# A minibinder for a phage replisome organizer domain

A tryptophan near the target's N terminus marks this site, where a short strand lies beside a group of helices. The target is the phage replisome organizer N-terminal domain-containing protein from Abiotrophia, possibly just one domain of it. Every structure and binding outcome here comes from computation, not experiment.

Target: MGVTWIKLSVNMFDDEKIKLIRTMPEGEAITLIWVQLLCLAGKINDGGAVYMGQNLAYTDEMLATILGHPVNTMRAAIQAFEQFEMIEVSTNGMIEIANWEKHQNIEAMEEMRAKDNARQKKVRLRKKIKALGYDPDAPEVPKELPLLEEYVSQLNNVT

Starting 64-residue binder: DDFDEEVEEVFEDLKDLLKFLEKYMAEVKKKHGSSDDDDVYVIARITKTDDGYALRLEVEREDE

Folding the sequences together gives this model.
């Protein structure tokens, strides 16, 4: 189970760099490679770095195999990403996604995800209280999820 | 008002995931206006499952 949240601008496909990439030969494949690299960087979860275990750099051939593209397509993609400053290639060959930390605050996003899921669950439970004929704002209604779930379960048992 | 902002879909092919994502982003922009990418984001989670790649999408606005 991979637990990788990535943050994408709603304007990603309107971005000038992405538009230019899509005009290239095999531009849709190169765009897919970009998303695949973002996912790989997120899976590694090391500040946007893309590398094989033990800090070994991926070669173009390795990435082509792993991501399922012809090697020439992968080379064209890496060249384009570097040219557009979407990635940086370190002196040891390691790929780094540019501006990763500013765009992918992964820790804060996971916390927000958990808070939002809890909020949505609370909304559903409070709607059920009202549907059962009770007041979800009554002072005896717990505000916290474990207790709120138990409260709703007890209401179902009474009816 | 048929557009559901919360999505869970499974794709066997990442190419189909990409096409779905592009359509989803177009619908989000249509519903939430045309600001730059500062205030509205798509939060995506991709997990590998037995059936392929599960994609979960939500919309987030900053400064709410």

At the outset, the binder's second strand pairs with target I6 and L8, next to that tryptophan, W5. Its first helix lies across target V10, F13 and L32. Each mutant is compared with the template, the best design so far.

## The paired strand and neighboring helix

Is V to T at position 42, with R to K at position 45, an upgrade?

Result: No, more of a predicted sidegrade. Both strand residues keep their roles: T42 makes the same backbone hydrogen bond to target L8, and K45 still rests on target V3 and W5.

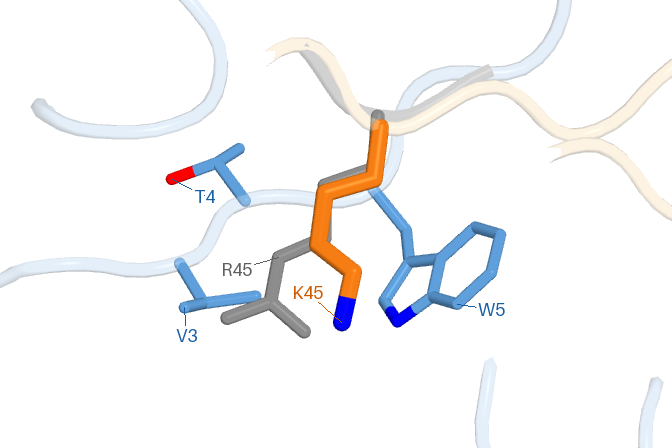
R to K at position 45 near target V3, T4 and W5, with the old side chain gray, the new one orange and target residues blue. Only one of the repeated predictions is pictured each time, with dashes for its possible hydrogen bonds; the text follows the consensus of the predictions, so the two can differ.

How would K to L at position 15, with R to S at position 45, change the interaction?

Result: It is predicted to strengthen it greatly, and this mutant becomes the template. Helix residue 15, previously without a steady partner, now packs against target E28. S45 stays on target W5 and hydrogen bonds to the backbone of T4, while binder R56 picks up target V3. A short polar side chain may fit better here, though either change could drive the gain.

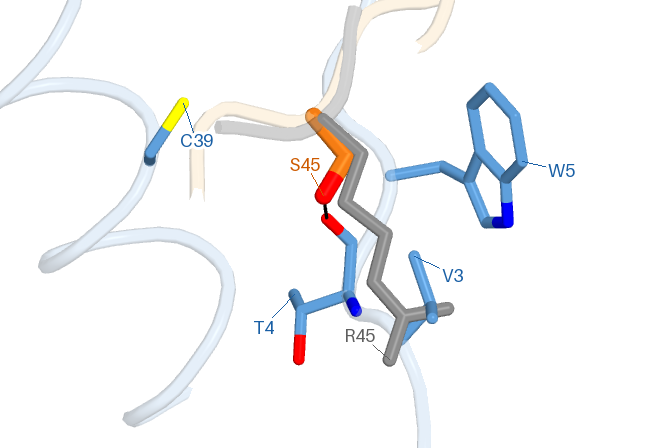
R to S at position 45, with target V3, T4, W5 and C39.

What does I to V at position 43 do to affinity?

Result: Predicted affinity shows no discernible shift. The shorter strand residue still reaches target W5, so the extra carbon seems dispensable.

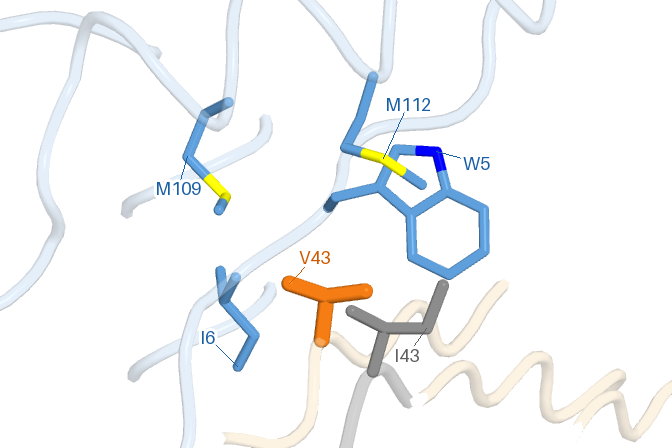
I to V at position 43, with target W5, I6, M109 and M112.

Does L to E at position 21, with I to V at position 43, compromise recognition?

Result: Yes, predicted recognition suffers severely, and the binder can no longer be placed reliably. V43 alone is tolerated, which implicates E21. The helix leucine it replaces sits against target F13, where burying a charge is probably costly.

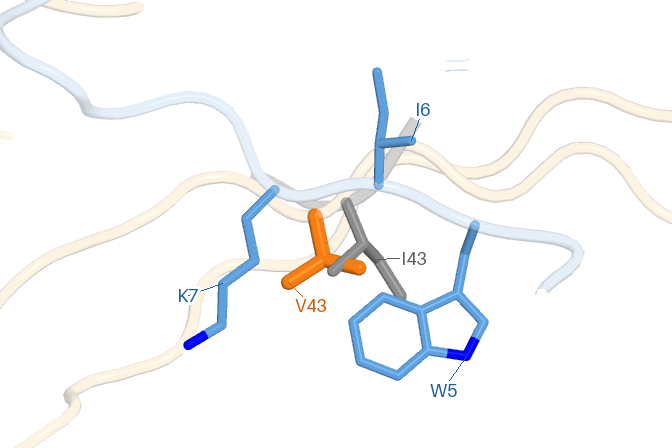
I to V at position 43, with target W5, I6 and K7.

## The strand's entrance and nearby loop

Is Y to D at position 41 an upgrade?

Result: No, the prediction is roughly level. This strand residue stays against target K7 and adds a salt bridge to it. Solvent-exposed ion pairs often yield little, and binder I46 and Y53 lose contacts elsewhere.

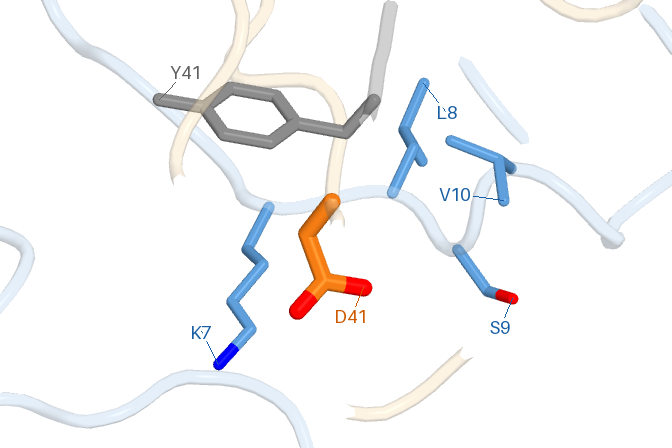
Y to D at position 41, with target K7, L8, S9 and V10.

How would S to D at position 34, with D to E at position 36, alter the interaction?

Result: The modelled interaction likely stays as it is. Binder D36 only grazes target N11, and neither new loop residue finds a lasting partner.

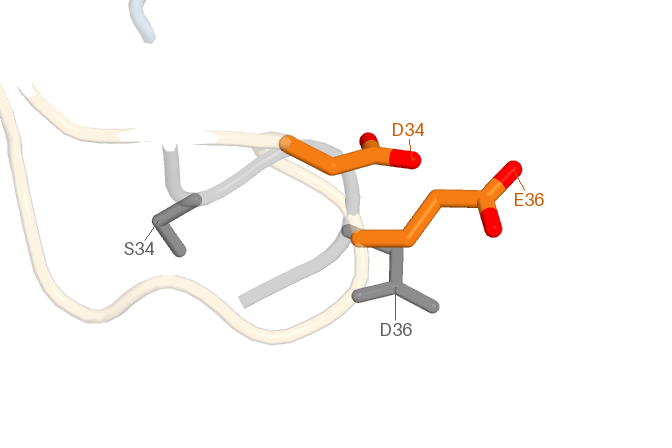
S to D at position 34 and D to E at position 36, with no target residue close enough to draw.

What is the effect on affinity of K to V at position 29, with Y to Q at position 41?

Result: No clear effect is predicted. On the helix, V29 keeps touching target V10 but gives up the salt bridge to D14. Binder Q41 adds a hydrogen bond to target K7. The two may offset each other, or both may matter little.

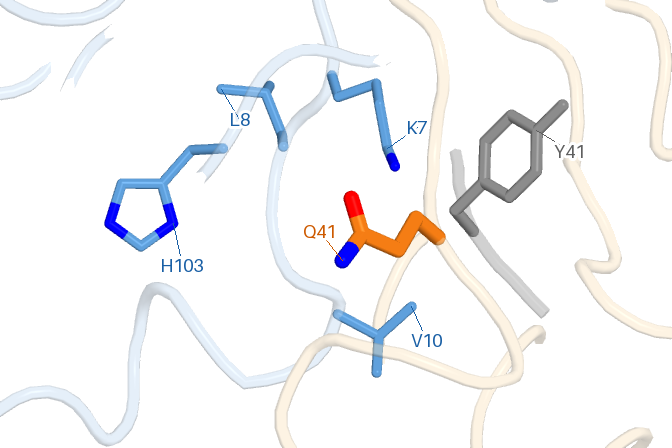
Y to Q at position 41, with target K7, L8, V10 and H103.

## The first helix, its lead-in and the third strand

Does L to Y at position 18 compromise recognition?

Result: No, predicted recognition improves, and Y18 enters the template. The helix leucine touches target F13, E28 and T31. Tyrosine keeps these, extends to target L32 and R22, and hydrogen bonds to that arginine. A ring with a polar tip seems well suited to a greasy patch with a charged rim.

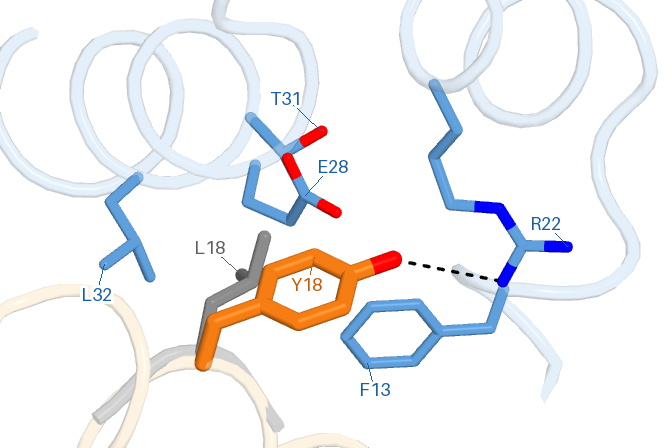
L to Y at position 18, with target F13, R22, E28, T31 and L32.

Is L to M at position 15, with L to W at position 57, an upgrade?

Result: No, a predicted downgrade. M15 still meets target E28, and third-strand residue 57 only brushes target W5 before and after. Elsewhere some contacts form, but binder A44 leaves target L8 and binder E62 loses its salt bridge to K7. The bulky tryptophan may distort the sheet, though the two changes are not tested apart.

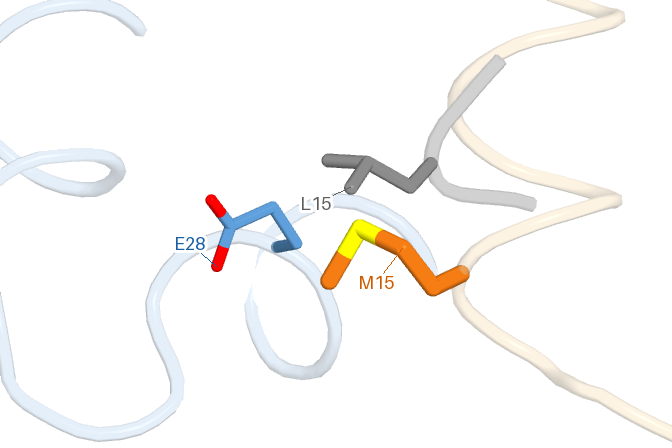
L to M at position 15, beside target E28.

How would E to R at position 6 affect the interaction?

Result: It is expected to make little difference. This loop position has no steady target contact with either charge.

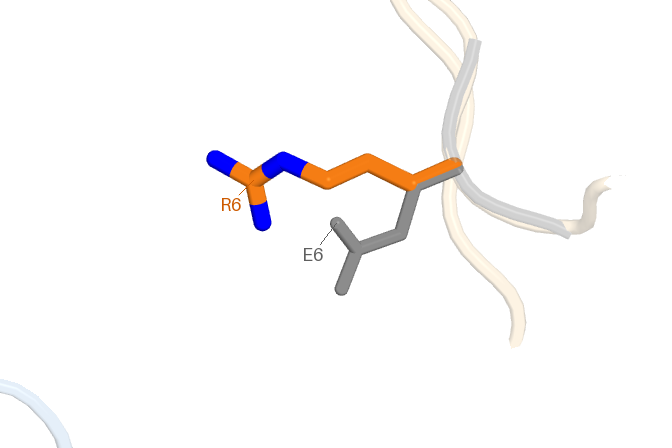
E to R at position 6, with no target residue within drawing range.

What happens to affinity with L to G at position 57?

Result: Predicted affinity decreases. Residue 57 still hardly meets target W5, but its neighbor, binder E58, loses its hold on that ring. Since both glycine and the tryptophan-bearing mutant fare worse, leucine may support the binder's own fold.

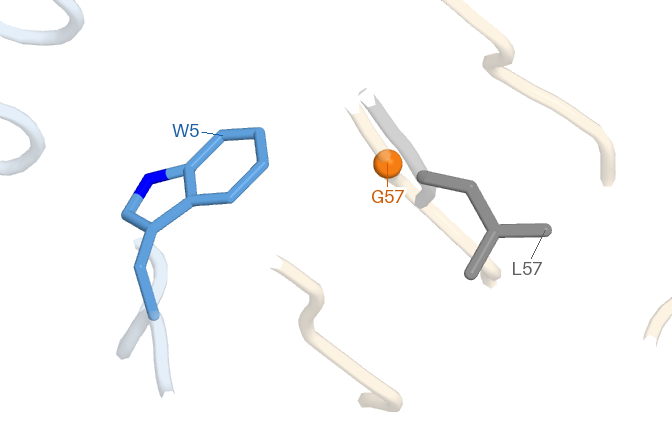
L to G at position 57, near target W5.

## The hydrophobic face

Does L to M at position 17, with Y to F at position 53, compromise recognition?

Result: No, computed recognition improves, and both changes join the template. Helix residue M17 keeps the contact with target L32. On the third strand, F53 trades tyrosine's hydrogen bond to the target G68 backbone for packing against L67 and G68. That loop edge may prefer a plain ring, but the credit cannot be divided.

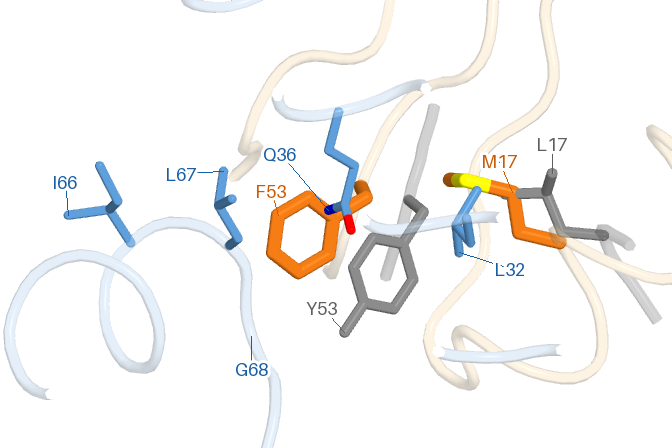
Y to F at position 53 and L to M at position 17, with target L32, Q36, I66, L67 and G68.

Is A to V at position 44 an upgrade?

Result: No, a sidegrade by prediction. Valine preserves the backbone bond to target I6 and spreads its packing from L8 to I6 and V35. The contacts do not explain why this brings no gain.

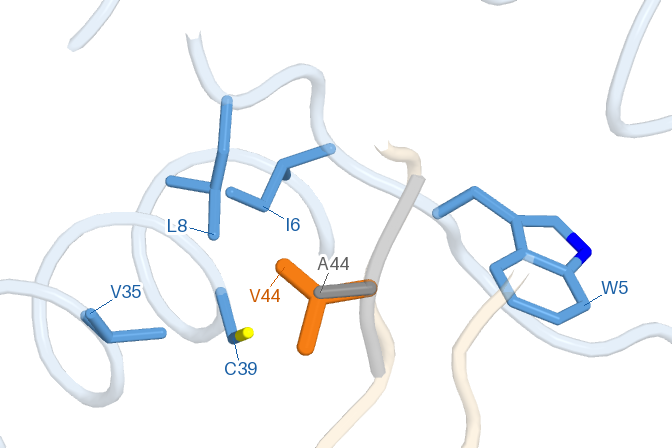
A to V at position 44, with target W5, I6, L8, V35 and C39.

How would Y to L at position 18, with V to W at position 28, change the interaction?

Result: It is predicted to weaken it sharply. L18 loses the hydrogen bond to target R22 and the contact with E28. Farther along the helix, W28 scarcely reaches target V10, where valine packs, and binder L14 and M17 also lose contacts. Undoing the helpful tyrosine probably explains part of the drop, and the large tryptophan may add to it.

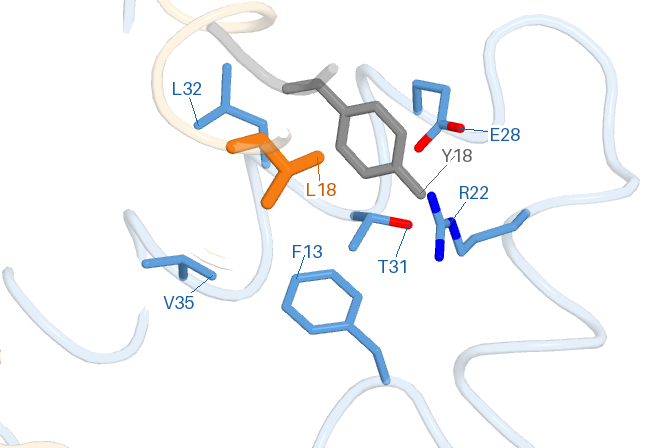
Y to L at position 18, with target F13, R22, E28, T31, L32 and V35.

What do M to F at position 25 and I to L at position 43 do to affinity?

Result: Predicted affinity barely moves. Helix residue F25 expands from target F13 to L8, V10 and M12, and L43 adds target K7 and M112 to W5. Losses elsewhere, including binder I46 on target C39, may cancel the extra coverage.

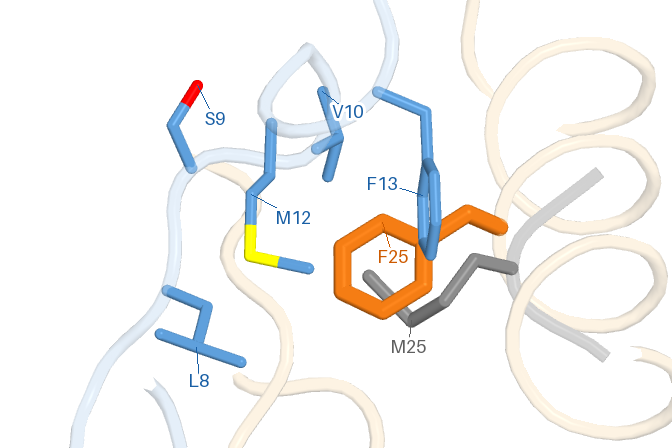
M to F at position 25, with target L8, S9, V10, M12 and F13.

## The polar margins

Does E to K at position 22 compromise recognition?

Result: No, predicted recognition is essentially unaffected. Both helix side chains lie on target F13. Glutamate pairs with target R22 but sits near the like-charged E28, whereas lysine sits near the like-charged R22. Neither charge appears to suit both neighbors.

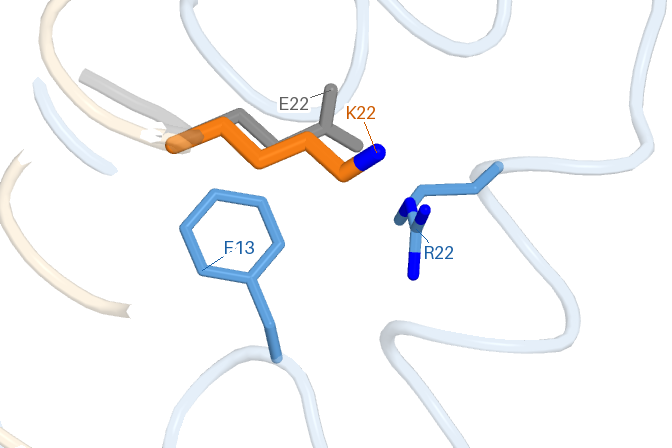
E to K at position 22, with target F13 and R22.

Is D to L at position 37 an upgrade?

Result: No, it is a computed sidegrade. Neither residue at this loop position engages the target steadily.

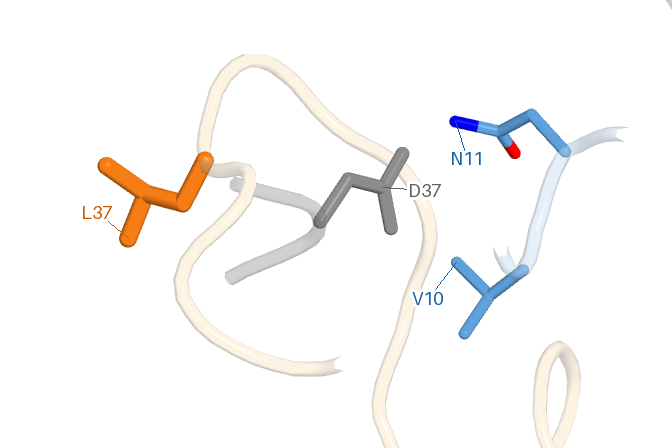
D to L at position 37, near target V10 and N11.

How would E to D at position 60 change the interaction?

Result: Probably not at all, going by the prediction. This third-strand acid has no persistent target partner at either length.

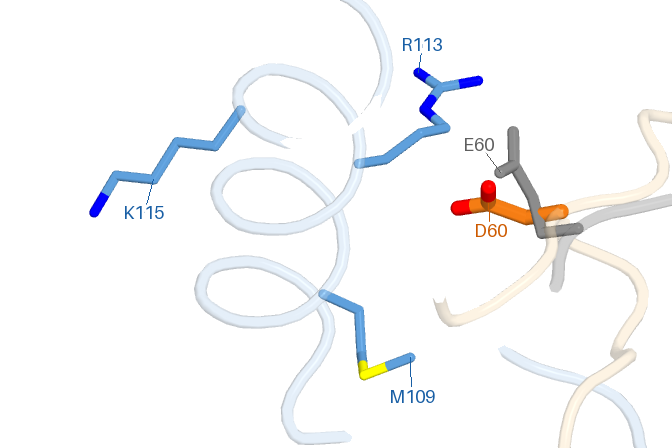
E to D at position 60, with target M109, R113 and K115.

## The whole interface

The best design carries L15, M17, Y18, S45 and F53. Its interface is modelled with confidence, and it is predicted to bind far better than the start.

Final binder: DDFDEEVEEVFEDLLDMYKFLEKYMAEVKKKHGSSDDDDVYVIASITKTDDGFALRLEVEREDE

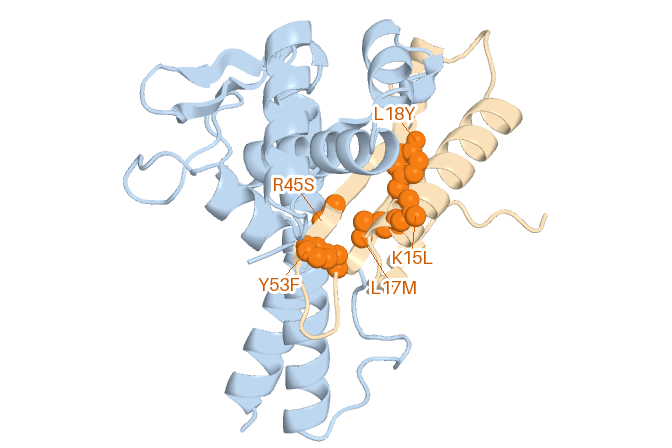
The final complex, with the target pale blue, the binder pale orange and side chains that differ from the start as orange spheres.

The predictions favor a binder that pairs with the target's strand and covers the adjoining hydrophobic surface. Binder positions 42 and 44 supply backbone bonds to target L8 and I6. An aliphatic residue at 43, along with R56 and E58, covers target W5, while binder I46 meets target V35, Q36 and C39.

On the helix, the best-supported choice is tyrosine at 18, which spans target F13 and L32 and bonds to R22. Nonpolar residues at 14, 17, 21, 25 and 28 complete that face. Leucine at 15 with serine at 45, and methionine at 17 with phenylalanine at 53, are favored as pairs.

The predictions argue against a charge at 21 and glycine at 57, and less certainly against tryptophan at 28 or 57. Added contacts alone promise no gain, and the changes tried in the loops and charged margins do little for predicted affinity.